# Substitutions in an antibody Fv against a thioesterase

Target, a thioesterase sequence from the Bacteroidota/Chlorobiota group: MQTYSKTFEVKWADMDPNRHMRHSVYNDYAAQTRVGMFSDFDLSITEIGRLGFGPVLFREETQFLREINLLETIRVTCALTTMRRDGSRWSFQHEIFKGGENSIKAAQINVDGAWLDLNCRKLGVPTPELQKVMNRFPKTSNYEWLPDKT

Starting Fv: VH: QVQLQQSGPRLVRPSQTLSLTCAISGDSVDSDDYYWSWIRQSPSRGLEWLGRTLQKGMEAFDYAVSVKSRITVNPDTSRNQFTLQLNSVTPEDTALYYCAREVRDYNSKAFYFDYWGQGTLVTVSS VL: QSALTQPASVSGSPGQSITISCTGTSSDVGKKYFYSWYQQHPDKAPKVLLYEASRRASGVSSRFSGSKSGNTASLTISGLQAEDQADYHCSSRTYSGPPVFGGGTKLTVL

The predicted pose of the binder on its target:
């Protein structure tokens, strides 16, 4: 198993009036998992900022497959699906599971992003240090390299 | 069951390339669930991890700092094996070489080598 | 990169318990390290005993236990038996880093 994940207990504040997780909240748990993975790989938000970069997303796509109820325990995964070899563009997939050990897939989230160079305020190529850590992130079975810029 | 069978020369002259092969049965070298590593053992340094296969999308820097300028580890999917090439060997590269399957499960935090080859003692001398 | 220190040797009598330590450097404080332990009999490949410092690999006797405190992992073998005479290796890694092995410990059963 190469997939990174975090486990959460769904909060009361996450619910809509029907006592189901609001659709906007799915991406909040995905983002928390992604930030957690970065931090566990020694790329805390502080460290990324020290390196002169910040992550930005261009696109989020969510498939809602099952309702998530109040106080359920969910497991949210994170893995790379694509990356440019210089690390300047990347995509992550998240899957949300409920039901504990007999996990039921409740959602799938795909996000596309890049690195913002904080000094010049433009998208940029991450430092070798940042590239090295990104190359160690877990990847999906269908992972593909993005073409290099010509 | 998973078995790792090593092959390769036992004597290599200084400055030449050490090449070893690890054939896998009971699993696939391109499995997404595992990495495939080379580890060597000598009296002076004990066990020393050298490097591992590049999974799809990984860059070729999963090598130990001590050998990174001289080492290549390659999978061969068609023959279900992986190889070690260590260039420009010296007598300090004399060691017992193992291949091993590397478990990396971020969810259960299982990080270890569960299957090992039989070992190949490689002597580097004139 | 030998960042892990083990005693060169330990000894014990049958039926006793022994503990083997594996200590990282002070610069590793605050990082999450994952430890594993291996047993190696003469002329054999190592065999995994424990991962995540204290969890037994499949088929490993409950006589083998482990713990971690700070930057030190410990392997305890209870009810020592003659066949426990072997070399014992610790290994550690972070989420993103390569594995590192200790220098190994020779256990002699008297």
């Amino acid at each position: 198993m190469q997939t990174y994940s975090k486990t959460f207990e769904v909060k009361w504040a996450d619910m809509d009036p029907n006592r189901h997780m609001r659709h906007s909240v799915y991406n909040d748990y995905a983002a928390q998992t992604r930030v957690g993975m970065f931090s566990d790989f020694d790329l805390s938000i502080t460290e990324i900022g020290r390196l002169g970069f910040g992550p930005v997303l261009f696109r989020e796509e969510t498939q809602f497959l099952r309702e998530i109820n109040l106080l359920e325990t969910i497991r949210v995964t994170c893995a790379l699906t694509t990356m440019r070899r210089d690390g300047s563009r990347w995509s992550f997939q998240h899957e949300i599971f409920k039901g504990g050990e007999n996990s039921i897939k409740a959602a799938q989230i795909n996000v596309d992003g890049a690195w913002l160079d904080l000094n010049c305020r433009k998208l940029g190529v991450p430092t070798p240090e940042l590239q090295k850590v990104m190359n160690r992130f877990p990847k999906t079975s269908n992972y593909e390299w993005l073409p290099d810029k010509t | 069951q998973v078995q790792l069978q090593q092959s390769g020369p036992r004597l290599v002259r200084p400055s030449q390339t050490l090449s070893l092969t690890c054939a896998i049965s009971g699993d696939s070298v391109d499995s997404d669930d595992y990495y495939w590593s080379w580890i060597r053992q000598s009296p002076s340094r004990g066990l020393e991890w050298l490097g591992r296969t590049l999974q799809k999308g990984m860059e070729a820097f999963d090598y130990a700092v001590s050998v990174k300028s001289r080492i290549t580890v390659n999978p061969d999917t068609s023959r279900n094996q992986f190889t070690l090439q260590l260039n420009s060997v010296t007598p300090e590269d004399t060691a017992l070489y193992y291949c091993a399957r590397e478990v990396r499960d971020y969810n259960s935090k299982a990080f270890y080598f569960d299957y090992w080859g039989q070992g190949t003692l490689v002597t580097v001398s004139s | 990169q030998s960042a892990l220190t083990q005693p060169a040797s330990v000894s014990g009598s049958p039926g006793q318990s022994i503990t083997i330590s594996c200590t990282g450097t002070s610069s590793d404080v605050g990082k999450k390290y994952f430890y594993s332990w291996y047993q190696q009999h003469p002329d054999k490949a190592p065999k995994v005993l424990l991962y995540e410092a204290s969890r037994r690999a499949s088929g490993v006797s409950s006589r083998f236990s482990g713990s971690k405190s700070g930057n030190t992992a410990s392997l305890t073998i209870s009810g020592l038996q003659a066949e426990d005479q072997a070399d014992y290796h610790c290994s550690s890694r972070t989420y993103s880093g390569p594995p590192v092995f200790g220098g190994g410990t020779k256990l002699t059963v008297l």

The site takes in the target's N-terminal loop and strand (M1 to T7), the D40 to D42 patch, and a helix and loop between N135 and W145. Binder residues are marked VH or VL and numbered sequentially along each chain. All structures and outcomes here come from computation, and none from experiment. Each round modifies the baseline, the best design so far.

1. VH E59M+F61S changes two CDR-H2 residues: VH E59 forms a salt bridge with target R85 and rests on W145, while VH F61 lies against target K132 and N135. In this model, the pair appears to leave the Fv worse at binding. The variant has no reliable placement. Losing either the charge pair or the ring could be responsible.

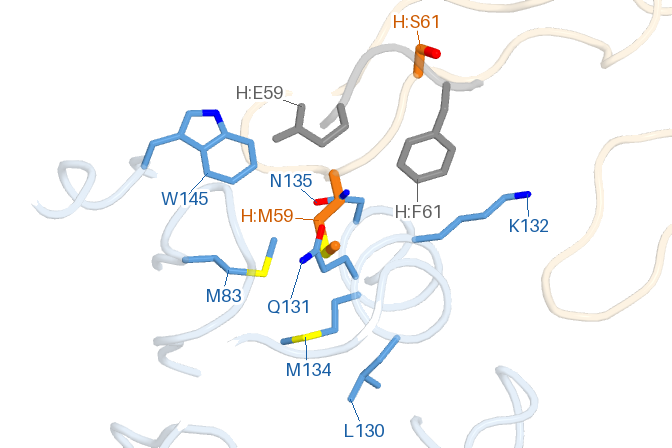
VH E59M+F61S laid onto the baseline pose near target K132, N135 and W145, with old side chains gray, new ones orange and target residues blue. Dashes in these pictures mark polar contacts in a single prediction; only those that persist from model to model count as bonds in the text.

2. VH Y35R + VL S96N replaces a CDR-H1 tyrosine lying against target Q2 and a CDR-L3 serine against target F41. Put simply, this Fv is predicted to stick far less tightly. Its new contacts are uncertain. Arginine may be a poor substitute for a flat ring, or asparagine may crowd target F41.

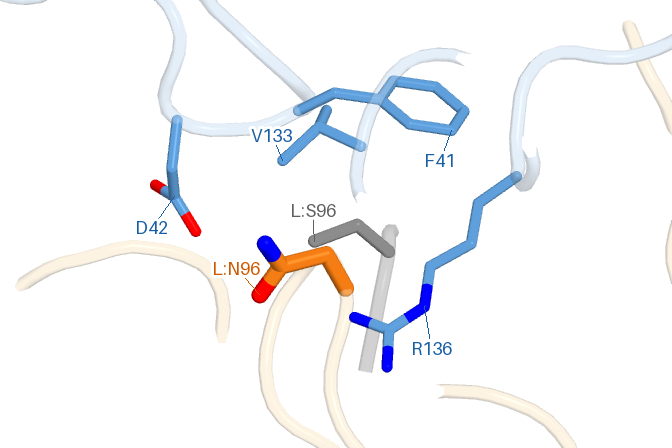
VL S96N laid onto the baseline pose near target F41, D42 and R136.

3. VH D32G+G57N + VL Y95H alters three loops. VH D32 contacts target S141, VH G57 grazes target Y143 and W145, and VL Y95 covers target D40 and F41. Taken as a set, the substitutions appear to disfavor binding strongly in the prediction. No dependable complex emerges. Histidine may cover target F41 less well than tyrosine, but its share cannot be separated.

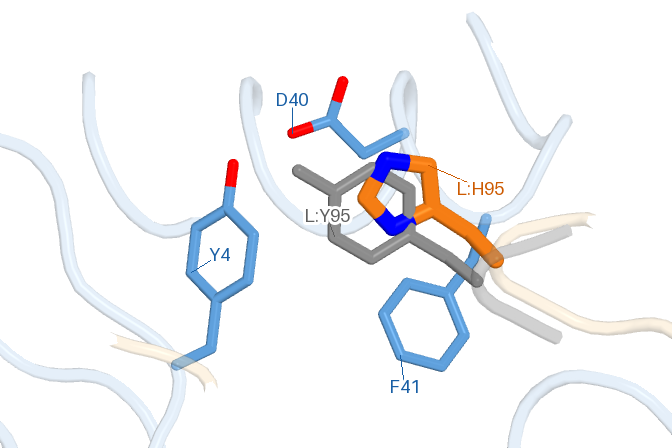
VL Y95H laid onto the baseline pose near target Y4, D40 and F41.

4. VH D32Y+G57Y+D105R enlarges the residues beside target S141, Y143/W145 and M1, respectively. For this mutant, predicted binding is greatly diminished. The model cannot settle on a bound position. Three bulkier side chains could obstruct the approach, and the net charge also becomes more positive.

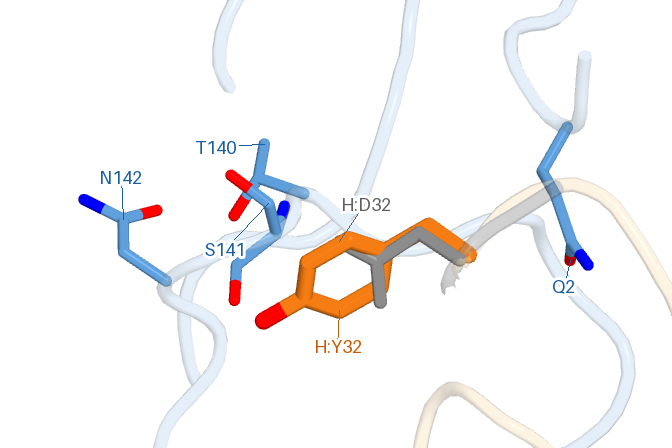
VH D32Y laid onto the baseline pose near target Q2, T140 and S141.

5. VH Y35N changes only the tyrosine that meets target Q2. In this model, it appears to leave the Fv far worse at binding. The new geometry is unresolved, but the loss belongs to this position alone. A short amide probably cannot replace the broad surface the ring offers target Q2, and losing that ring may also account for round 2.

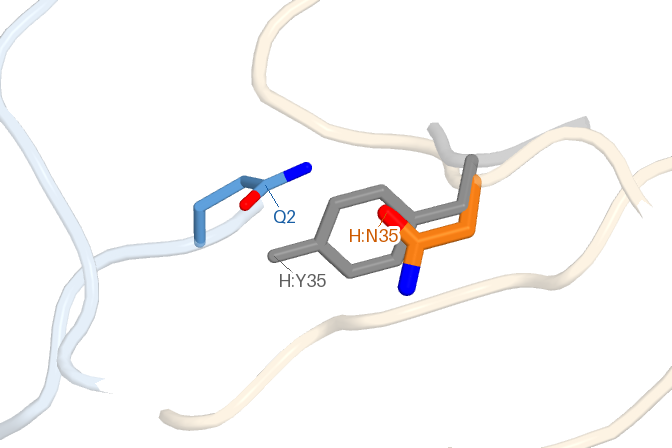
VH Y35N laid onto the baseline pose beside target Q2.

6. VH D32M+E59S removes two carboxylates, the first beside target S141 and the second paired with target R85. Put simply, the Fv is expected to hold the target far less tightly. Its placement is too uncertain to read contacts from. As in round 1, the salt bridge is given up, which is a possible cause that neither round isolates.

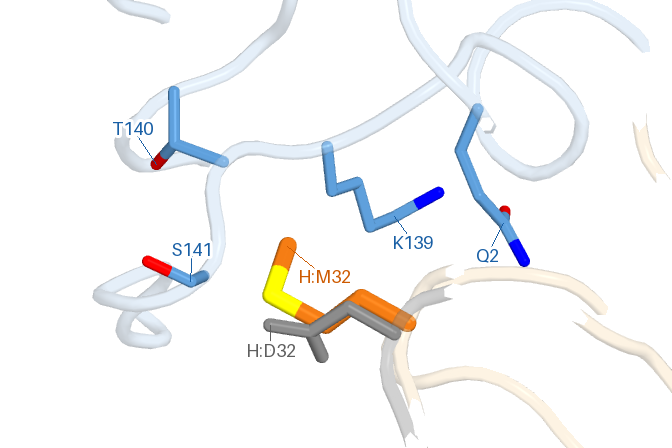
VH D32M laid onto the baseline pose near target Q2, K139 and S141.

7. VH A60D puts a carboxylate at a CDR-H2 position with no consistent target contact. Taken on its own, it appears to favor binding in the model, and it becomes the baseline. VH D60 hydrogen-bonds to target N135, and the VH G57 backbone gains a hydrogen bond to target K139. Aspartate offers an acceptor that alanine's methyl lacks, which may help seat the loop.

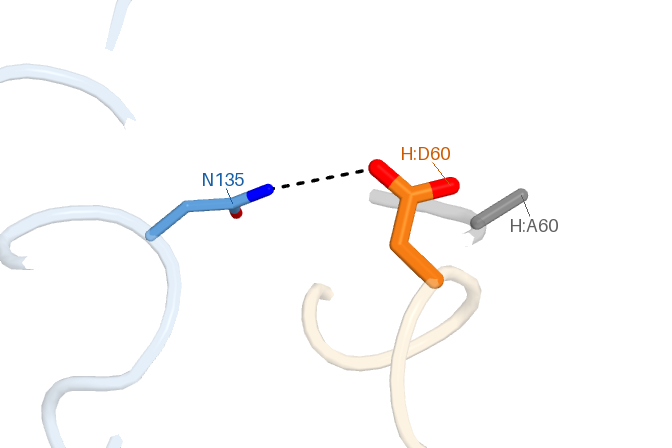
VH A60D beside target N135.

8. VL K32R+Y95E changes the CDR-L1 lysine that now forms a salt bridge with target D40, and the tyrosine over target D40 and F41. The mutant's computed binding is sharply diminished. No trustworthy arrangement is found. Arginine keeps the positive charge, so the likelier cause is glutamate, which removes a ring and brings like charge toward target D40.

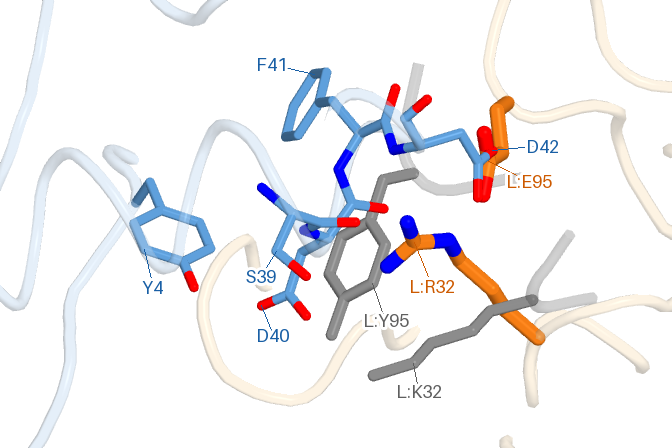
VL K32R+Y95E laid onto the baseline pose near target Y4, D40 and F41.

9. VH D32S+Q55D replaces an aspartate that now shares a backbone-to-backbone hydrogen bond with target M1, and a glutamine without a regular partner. In this model, the pair appears to leave binding no better or worse, and it is not kept. VH S32 lies against target M1 and bonds to its backbone, while VH D55 only brushes it. The bond from VH G57 to target K139 is lost, so small gains and losses may cancel.

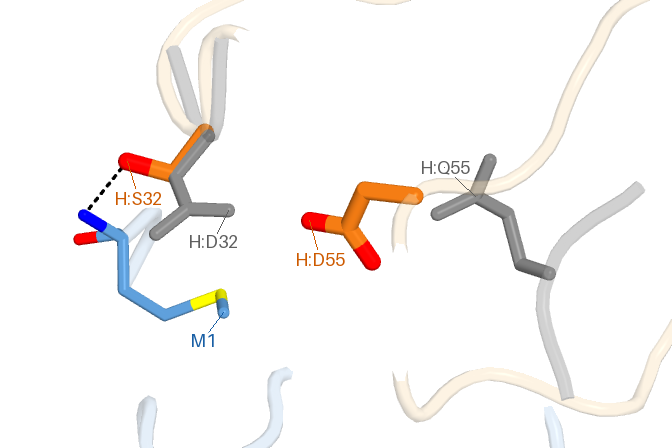
VH D32S+Q55D beside target M1, with the old binder laid onto the new pose.

10. VH R104N+N107D + VL R93Y alters both CDR3 loops. VH R104 lightly contacts target Q2, VH N107 skims target S5, T7 and R75, and VL R93 has no stable target contact. Put simply, the Fv is predicted to stick much less tightly. No clear bound structure results, and such faint original contacts explain little. All three substitutions make the charge more negative, and they could also reshape the loops.

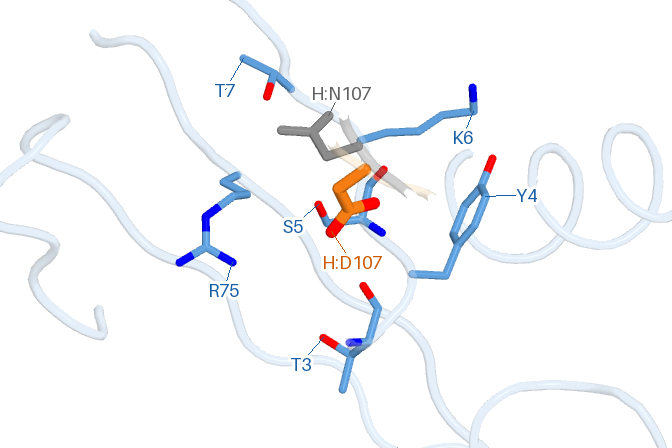
VH N107D laid onto the baseline pose near target S5, T7 and R75.

11. VH Y106R replaces the CDR-H3 tyrosine nestled among target Q2, T3, Y4, F41 and P138. Taken on its own, it is predicted to disfavor binding strongly. The arginine cannot be placed with confidence. The ring joins all three parts of the site, and a flexible, charged side chain probably suits this partly hydrophobic surface poorly.

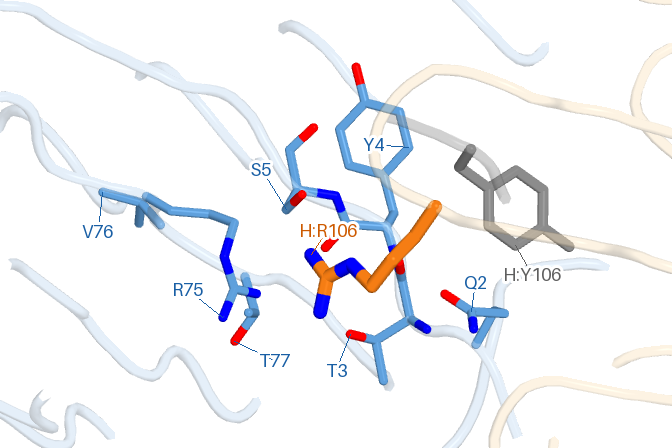
VH Y106R laid onto the baseline pose near target Q2, T3, Y4 and R75.

12. VL G30Y adds a large ring where CDR-L1 only just reaches target D42. For this mutant, modelled binding is greatly diminished. The complex is poorly defined, and the slight original contact does not explain the loss. The loop may need glycine's small size or backbone freedom.

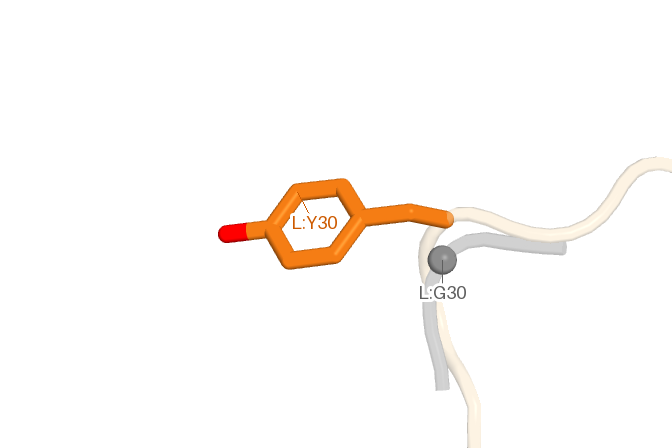
VL G30Y laid onto the baseline pose, with no target residue close enough to draw.

13. VH D33S+R104K changes two marginal contacts, with VH D33 brushing target M1 and Q2 and VH R104 brushing Q2. In this model, the pair appears to leave the Fv better at binding, and both join the baseline. VH S33 has no lasting contact and VH K104 still only grazes target Q2. Elsewhere, VL K32 gains packing against target D40, and VL Y95 against target Y4. The benefit may be indirect, through a small shift in how the Fv sits.

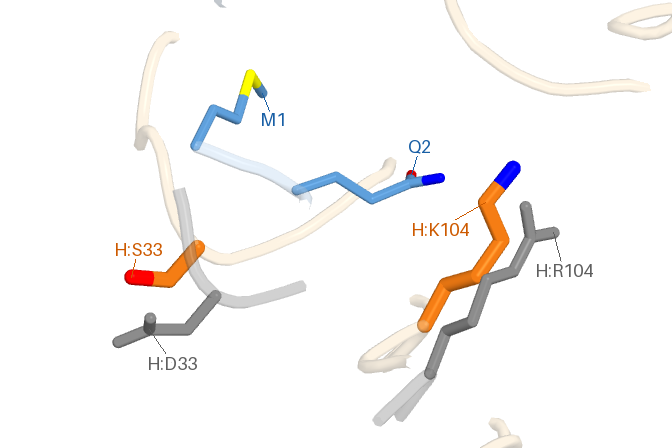
VH D33S+R104K near target M1 and Q2.

14. VH D32E+G57A + VL Y95P changes an aspartate at the edge of target M1, a glycine whose backbone bonds to target K139, and the tyrosine over target Y4, D40 and F41. Put simply, the predicted hold on the target is far weaker. New contacts cannot be assigned. Proline removes the aromatic surface and constrains CDR-L3, and even a methyl group may be unwelcome at VH 57.

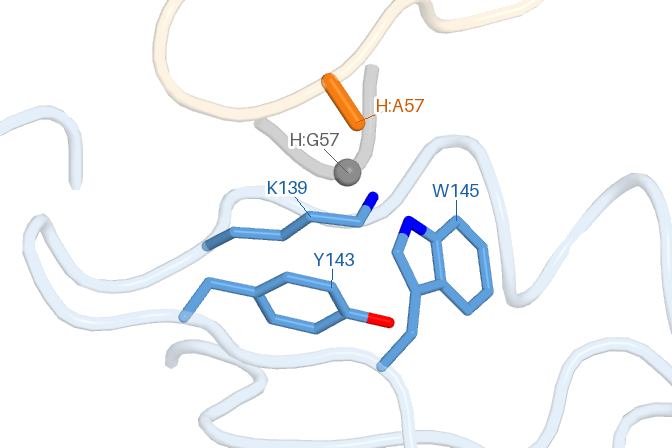
VH G57A laid onto the baseline pose near target K139, Y143 and W145.

15. VH M58R+K104N + VL G97T replaces a methionine against target K139, a lysine grazing target Q2 and a glycine grazing target R136. Taken together, they appear to favor binding in the model, and all three are carried forward. VH R58 lies along target N135, R136 and K139 and hydrogen-bonds to the backbone of R136 and F137. VH N104 hydrogen-bonds to target Q2, while VL T97 has no persistent contact. VH D32 gains a bond to target M1, and VH K56 engages target K139 and W145. The bonds from VH G57 to target K139 and VH N107 to target S5 go, as does VH F61's contact with target N135. Arginine's ability to donate to backbone carbonyls at a helix end plausibly helps, though no substitution is isolated. Asparagine at VH 104 also features in round 10, suggesting that its companions or setting cause that loss.

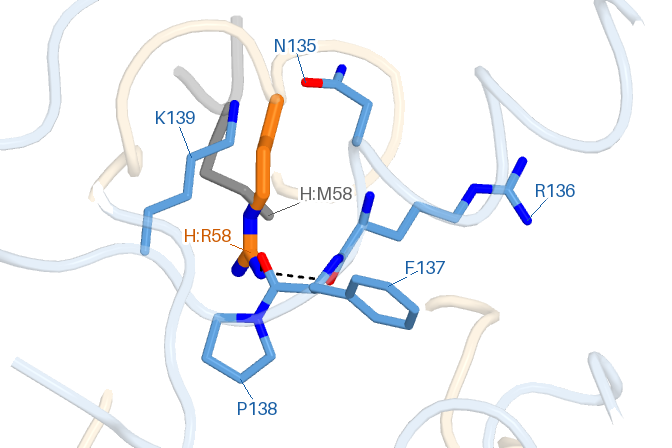
VH M58R beside target N135, R136, F137, P138 and K139.

16. VH Y35S+F61D+S108E replaces the rings against target Q2 and R136, along with a serine lacking a regular target contact. The mutant's predicted binding is diminished, so the baseline stands. VH D61 forms a salt bridge with target R136 and VH E59 with target R85, but VH S35 and E108 find no steady partner. VH Q55 and K56 lose their bonds to target K139, and VH K56 its salt bridge with target E144. The new charge pairs apparently cannot offset these losses and the missing tyrosine, consistent with round 5.

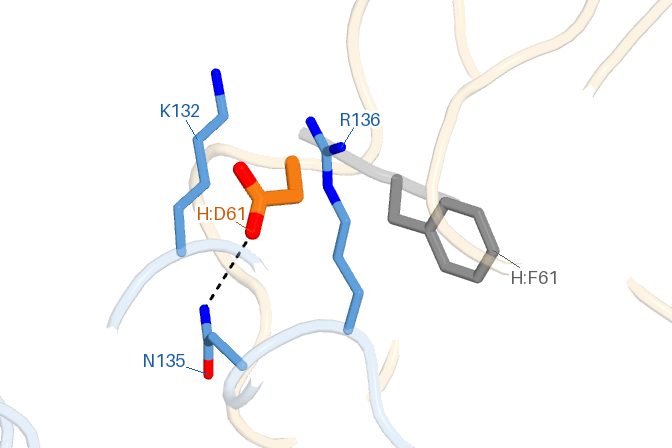
VH F61D near target K132, N135 and R136.

17. VH Q55Y+R58D+N104L changes three hydrogen-bonding residues, whose respective target partners are the K139 backbone, the R136 and F137 backbone, and Q2. In this model, the set appears to leave the Fv worse at binding, and it is not kept. VH Y55 retains its bond, but VH D58 only rests against target N135 and VH L104 scarcely reaches target M1 and Q2. VH K56 trades its links to target K139 and E144 for a bond to S141. Neither aspartate nor leucine has a side-chain donor, which likely contributes.

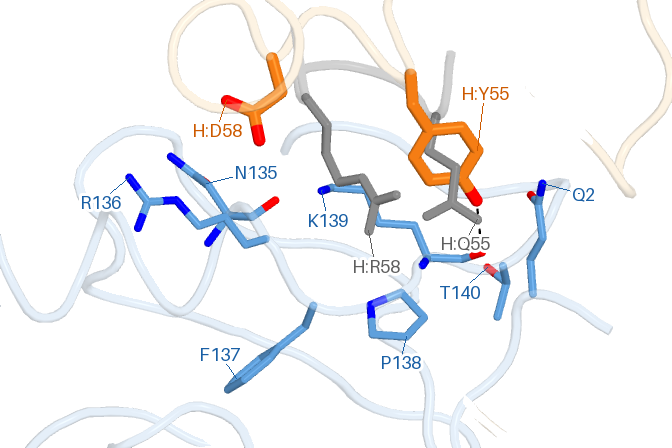
VH Q55Y+R58D near target N135, R136, F137 and K139.

The best design is that of round 15, carrying VH D33S+M58R+A60D+R104N + VL G97T. It is predicted to bind far better than the start, with moderate confidence in the modelled interface.

Final Fv: VH: QVQLQQSGPRLVRPSQTLSLTCAISGDSVDSDSYYWSWIRQSPSRGLEWLGRTLQKGREDFDYAVSVKSRITVNPDTSRNQFTLQLNSVTPEDTALYYCAREVNDYNSKAFYFDYWGQGTLVTVSS VL: QSALTQPASVSGSPGQSITISCTGTSSDVGKKYFYSWYQQHPDKAPKVLLYEASRRASGVSSRFSGSKSGNTASLTISGLQAEDQADYHCSSRTYSTPPVFGGGTKLTVL

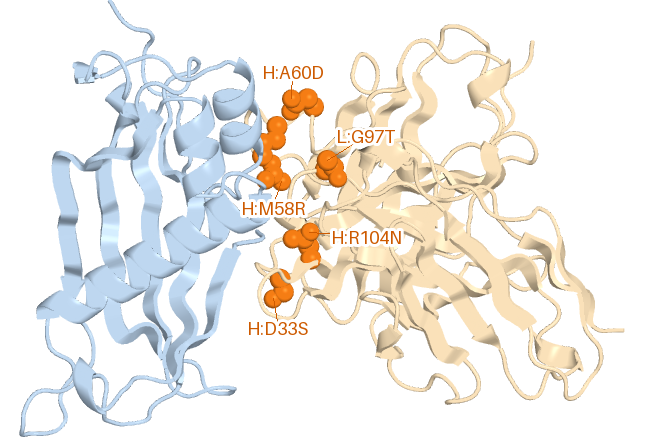
The whole final complex, with the target pale blue, the binder pale orange and side chains that differ from the start as orange spheres.

Against this target, the predictions favor three tyrosines: VH Y106 among target T3, Y4, F41 and P138, VH Y35 against target Q2, and VL Y95 over target D40 and F41. Single substitutions support the first two, while the third is changed only in combinations. VL S96 adds contact with target F41, and VH F61 with target R136.

Around these, the predictions favor hydrogen-bonding side chains. In CDR-H2, a long donor such as VH R58 reaches the backbone of target R136 and F137, VH Q55 bonds to target K139, and the positive VH K56 pairs with target E144. Short polar residues follow the target's N-terminus, with VH D32 at M1, VH N104 at Q2 and VH N107 along S5 to T7. Aspartate is favored over alanine at VH 60, although its bond to target N135 is not among the final contacts.

The predictions argue against trading the tyrosines for charged or small residues, and against bulk at VL G30. On the weaker evidence of combined substitutions, they also disfavor replacing VH G57 or E59, or removing the donors at VH 58 and 104.